Editing a nanobody against a bacterial ACT domain

The target was an ACT domain-containing protein from a Gammaproteobacteria bacterium, and the sequence used may be just one domain of it. The site spanned a loop, the helix that follows it and the neighbouring strands.

Target sequence: MVRYLIRLQDLPGTLSDITEAIGDAGGNIVEVSHQRMFSNLSVKDAGLYLTVKTRGASQSQDILQRLMGLSYETTLLQG

Starting nanobody: EVQLVESGGGLVQAGGSLRLSCVASGITVSTSELAWYRQPPGNERDWVATIYLEYTLYADSVKGRFTVSRDNAKNTLYLQMNSLEPEDTATYYCWDKATNIWGQGTLVTVSS

Nothing here was made or assayed, so every structure and every effect on binding is a computed prediction. Residues are numbered sequentially along each chain, with no antibody numbering scheme.

In the starting model, the nanobody's Glu33 (CDR1) and Trp95 and Lys97 (CDR3) gathered around target residues Gly13 to Asp17, where the loop enters the helix. From CDR2, Tyr52 lay on the helix, while Tyr55 and Leu57 reached the strands. Framework residues met the target's Pro12, His34 and Arg36. Each step edited the current lead, initially this design, and was compared with it.

Step 1, Y52N + Y55N, ranked far worse. Tyr52 had rested against the target's Leu15 and Ser16 and hydrogen bonded to Glu20, while Tyr55 had covered Thr19, Ile29 and Val32. The variant could not be placed reliably. Asparagine is small and polar, so the loss of both aromatic surfaces was a likely cause, though their shares could not be separated.

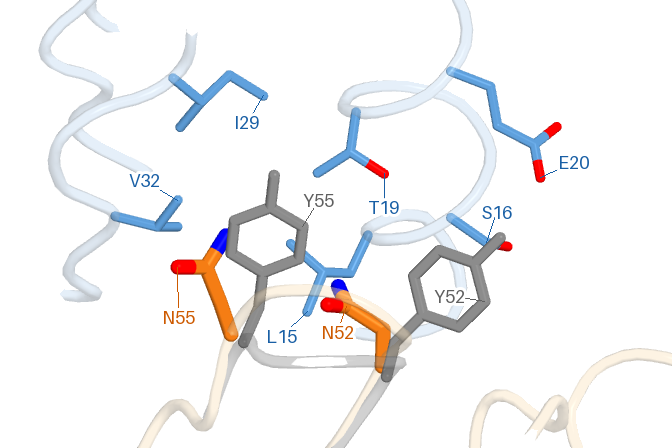
Y52N + Y55N laid onto the earlier pose near Leu15, Glu20, Ile29 and Val32, with old side chains gray, new ones orange and target residues blue. Here and below, any dashes link polar atoms that lie close in one sampled model; some don't hold up in repeat predictions, and the text doesn't count them.

With I51T + L57V in step 2, predicted affinity increased. In CDR2, Ile51 had made no lasting contact, and Thr51 only grazed the target's Leu15. The shorter Val57 kept Val32 and Ser33 but gave up leucine's reach to Leu15, His34 and Leu48. Elsewhere, the nanobody's Thr50 settled against Leu15, Tyr37 against Pro12, and Glu33 gained a hydrogen bond to the Thr14 backbone. The benefit may have come from this reseating. The pair became the current lead.

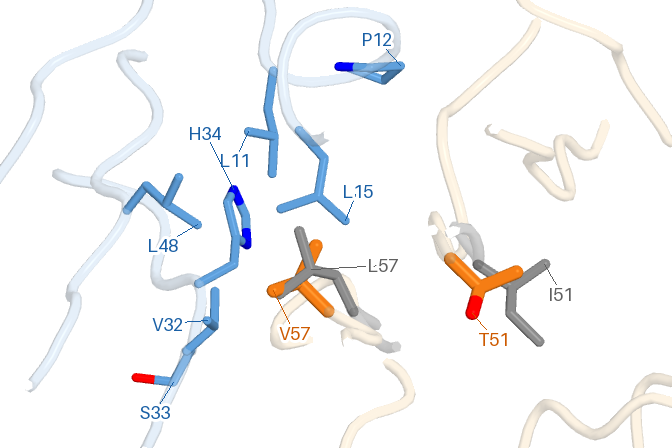
I51T + L57V beside target Leu15, Val32, Ser33, His34 and Leu48.

Step 3 tried L53F + Y55R and ranked far worse, with no dependable model of the complex. Leu53 in CDR2 had had no stable contact to lose. Arg55, however, put a flexible, charged side chain where a ring had covered the largely nonpolar patch of Thr19, Ile29 and Val32. That seemed the likelier problem, although the bulkier Phe53 may have contributed.

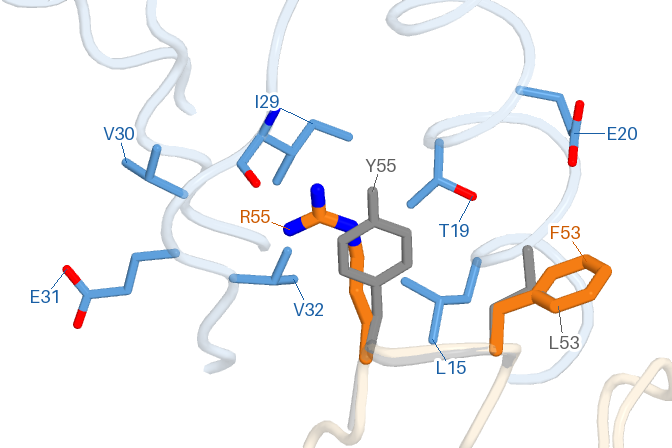
L53F + Y55R laid onto the earlier pose, near target Thr19, Glu20, Ile29 and Val32.

E54Q + V57L, in step 4, left the ranking about the same. Neither residue at CDR2 position 54 engaged the target. The restored Leu57 added contacts with Leu11, Leu15 and His34, but the nanobody's Glu33 and Asp60 lost their hydrogen bonds to the backbones of Thr14 and Arg36. Position 57 appeared to accept either aliphatic residue, hinting that I51T had mattered in step 2. The current lead stayed.

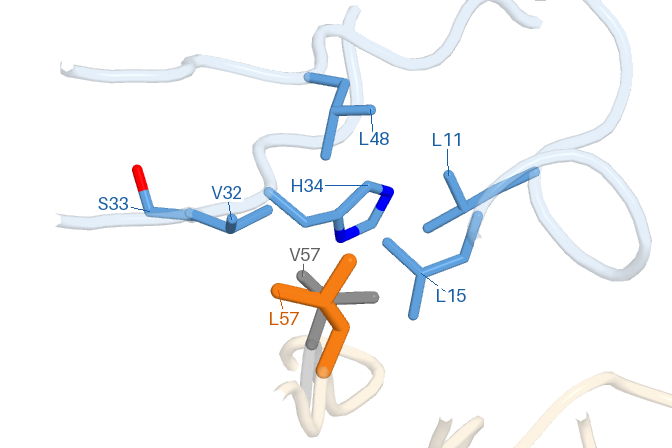
V57L among target Leu11, Leu15, Val32, Ser33 and His34.

Predicted affinity fell sharply in step 5, with E33F + K97S, and no trustworthy pose emerged. Glu33 had hydrogen bonded to the target backbone from Gly13 to Ser16 and to the Ser16 side chain. Lys97 had bonded to Gly13 and Ser16 and formed a salt bridge with Asp17. The start of a helix exposes backbone NH groups that suit a carboxylate. Phenylalanine cannot accept their hydrogen bonds and serine cannot replace lysine's charge or reach, so either edit could have been damaging.

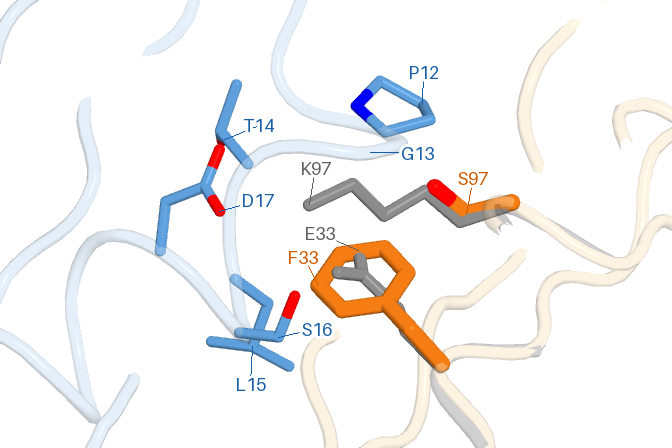
E33F + K97S laid onto the earlier pose, by target Gly13, Leu15, Ser16 and Asp17.

Step 6, E33S + Y55F, also ranked far worse and gave no reliable pose. Serine can hydrogen bond, but it is uncharged and was probably too short to reach the backbone that Glu33 had held. Phe55 retained the ring that had covered the target's Thr19, Ile29 and Val32, making it the milder change chemically.

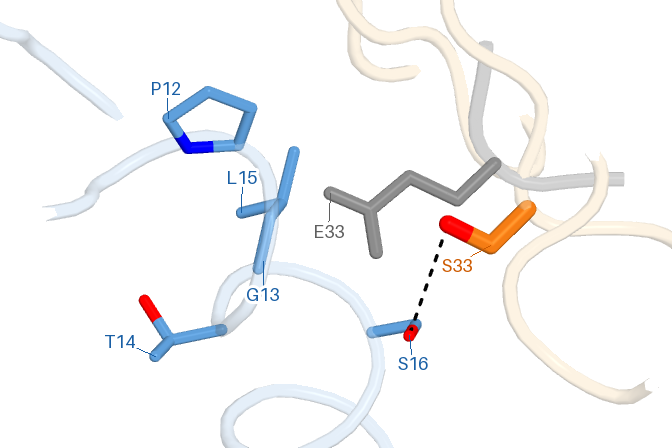
E33S next to the target stretch from Pro12 to Ser16.

T50V alone, in step 7, raised predicted affinity substantially. Thr50 in CDR2 had touched only the target's Leu15, whereas Val50 nestled against Leu11, Pro12 and Leu15. Valine has nearly the shape of threonine, with a methyl in place of the hydroxyl, which presumably suited this nonpolar cluster. The nanobody's Ala35 also met Pro12, and Val57 gained Leu15 and His34, although a backbone hydrogen bond from Tyr58 to His34 was lost. This became the current lead.

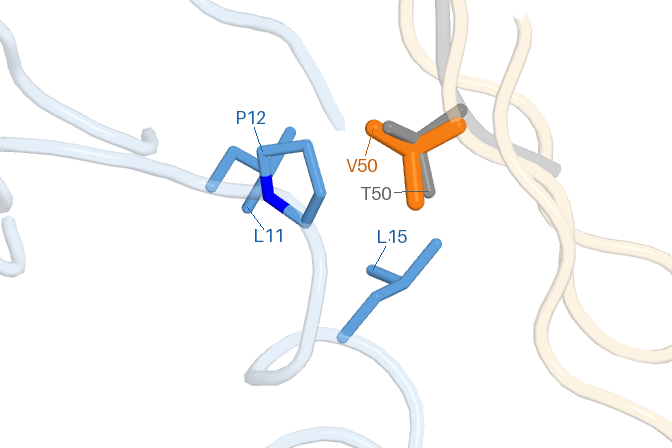
T50V facing target Leu11, Pro12 and Leu15.

In step 8, Y52S ranked far worse. Ser52 still touched the target's Leu15 and Ser16, but both the packing and the hydrogen bond with Glu20 disappeared. This single edit showed that Tyr52 mattered, probably because its ring lay along the helix and carried a hydroxyl out to the glutamate.

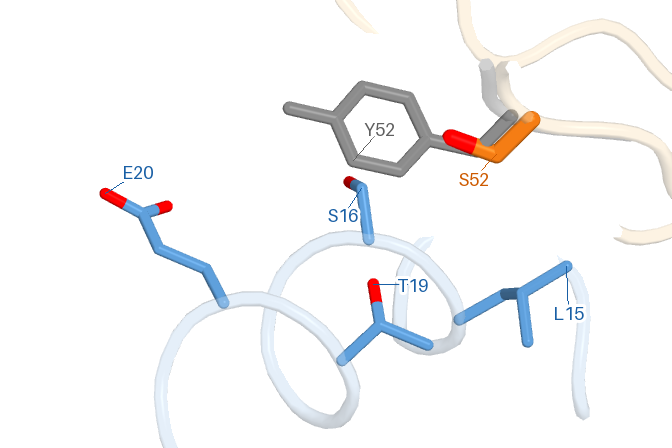
Y52S beside target Leu15, Ser16, Thr19 and Glu20.

Step 9, T56S + Y58L, made no real difference to predicted affinity. Before and after, these CDR2 positions only brushed the target, 56 at Val32 and 58 at His34. The neighbouring Val57 lost contact with Leu48 at no evident cost. Both side chains seemed peripheral, and the edits were not kept.

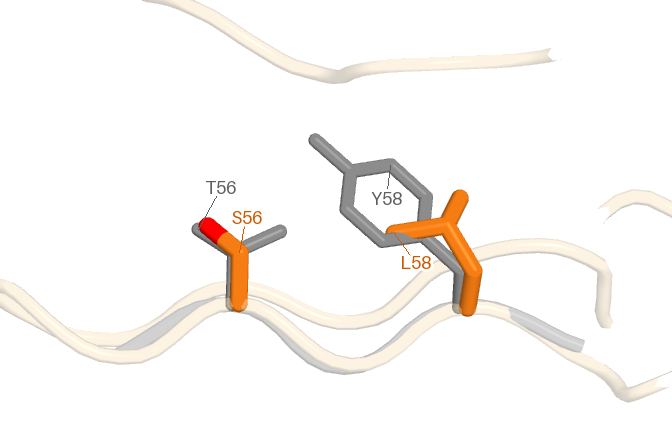
T56S + Y58L, with no target residue close enough to be drawn.

For Y52L + Y58N, in step 10, the ranking dropped steeply and the complex could not be modelled with confidence. Leucine is hydrophobic but lacks the flat ring and the hydroxyl with which Tyr52 had engaged the target's helix and Glu20. Since Tyr58 had hardly met His34 and had just tolerated replacement, Y52L was the stronger suspect.

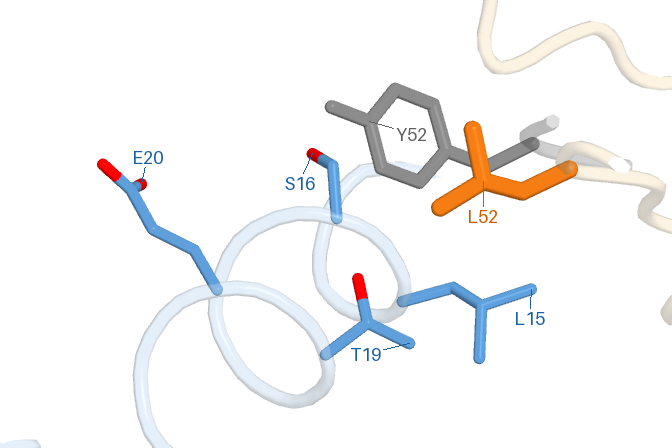
Y52L near target Leu15, Ser16, Thr19 and Glu20.

Step 11 tested Y55F alone, and it ranked about level with the current lead, which was retained. Phe55 covered the target's Thr19, Ile29 and Val32 just as tyrosine had, so the hydroxyl looked dispensable here. That also pointed to E33S as the cause of the drop in step 6, although that step had used an earlier lead.

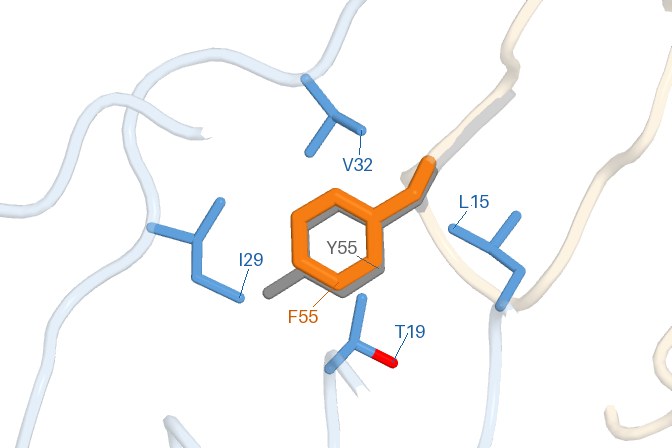
Y55F against target Thr19, Ile29 and Val32.

Y52N + W95F lowered predicted affinity greatly in step 12. Asn52 kept contact with the target's Leu15 and hydrogen bonded to Ser16 and Thr19, but lost Glu20. The smaller Phe95 no longer held Pro12 and Gly13 as tryptophan had. The nanobody's Lys97 also lost its hydrogen bonds to Gly13 and Ser16, and Glu33 its packing against Ser16. The new polar contacts apparently could not offset these losses, and the cost of W95F alone remained unknown.

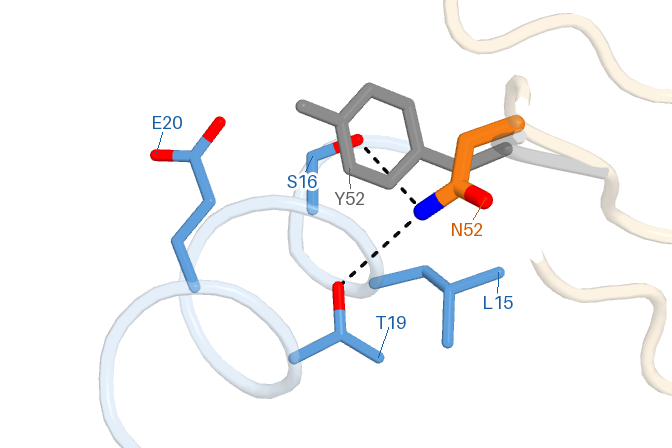
Y52N among target Leu15, Ser16, Thr19 and Glu20.

Step 13, E33M + L53H, ranked far worse and left the pose uncertain. Methionine is about as long as glutamate but is a poor hydrogen bond acceptor, so it probably could not hold the target backbone at Gly13, Leu15 and Ser16. Leu53 had only skimmed Glu20, leaving little to lose there, though histidine was not tested separately.

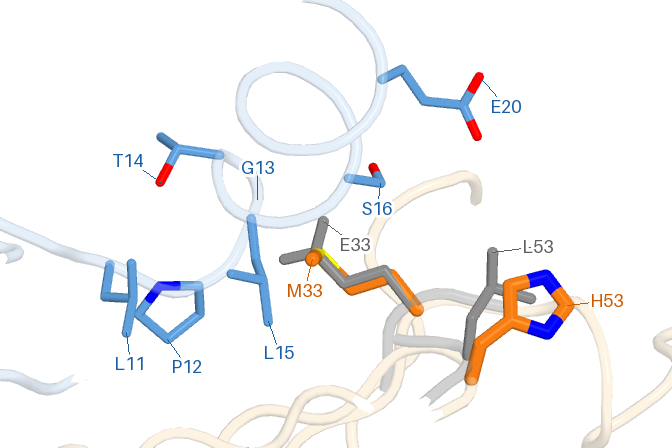
E33M + L53H laid onto the earlier pose, near target Gly13, Leu15, Ser16 and Glu20.

A large decrease in predicted affinity followed V50T + L53G in step 14. Thr50 kept the target's Leu15 but lost Leu11 and Pro12, and the nanobody's Ala35 also left Pro12. Gly53 gave up a marginal contact with Glu20. This largely mirrored step 7, supporting a preference for a nonpolar residue at 50, though glycine may also have loosened CDR2.

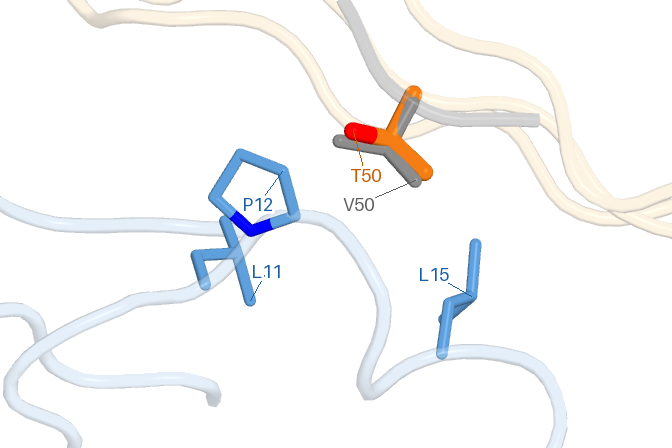
V50T beside target Leu11, Pro12 and Leu15.

Step 15, L53K + T56Y, ranked better. Where leucine had scarcely reached the target's Glu20, Lys53 formed a salt bridge with it. Tyr56, like threonine before it, only brushed Val32. The new charge pair was the more plausible source of the gain, but neither edit was tried alone. Both were carried into the current lead.

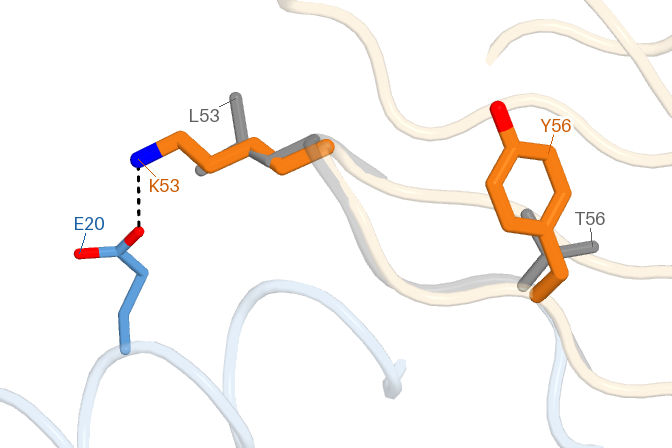
L53K + T56Y with target Glu20.

With E33Q in step 16, predicted affinity decreased sharply. Gln33 still touched the target's Leu15 and hydrogen bonded to Ser16, but it traded the backbone bonds at Gly13 and Leu15 for one at Pro12, and the nanobody's Ala35 lost Pro12. Glutamine matches glutamate in size but replaces a charged acceptor oxygen with a donor group. The helix start therefore seemed to need the carboxylate itself, consistent with the other replacements at 33.

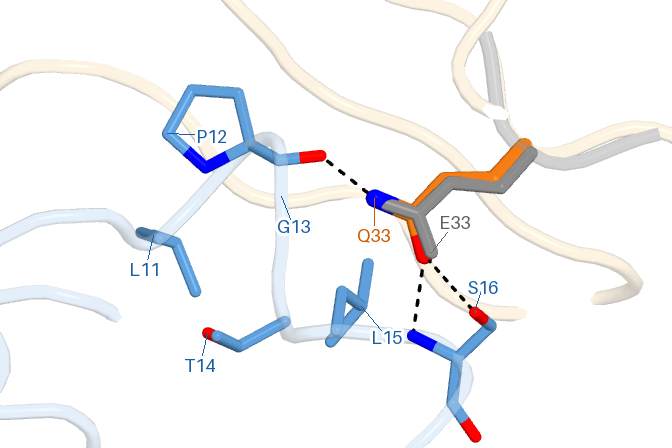
E33Q by target Pro12, Gly13, Leu15 and Ser16.

The best design was the one from step 15, carrying T50V + I51T + L53K + T56Y + L57V. It ranked far better than the start, and its interface was predicted with confidence.

Final nanobody: EVQLVESGGGLVQAGGSLRLSCVASGITVSTSELAWYRQPPGNERDWVAVTYKEYYVYADSVKGRFTVSRDNAKNTLYLQMNSLEPEDTATYYCWDKATNIWGQGTLVTVSS

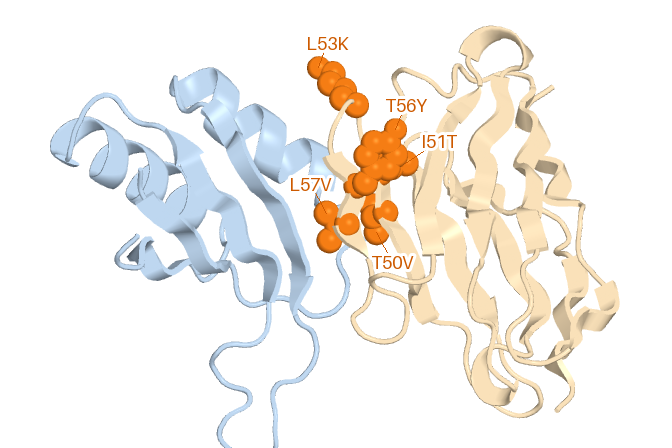
The whole final complex, with the target pale blue, the nanobody pale orange and side chains that differ from the start as orange spheres.

Against this target, the predictions favored a nanobody with glutamate at 33 to hold the backbone at the helix start, valine at 50 against Leu11, Pro12 and Leu15, and tyrosine at 52 reaching Glu20. They favored an aromatic ring at 55 over Thr19, Ile29 and Val32, valine or leucine at 57 and, less certainly, lysine at 53 to pair with Glu20. Trp95 by Pro12 and Lys97 by Asp17 looked worth keeping, though each was only changed alongside another important residue. Framework contacts, including Trp47 with Pro12 and His34 and Asp46 with Arg36, went untested, while positions 54, 56 and 58 appeared tolerant. The predictions argued against removing the charge at 33, placing a hydroxyl at 50, shrinking 52, or swapping the ring at 55 for a polar or charged side chain.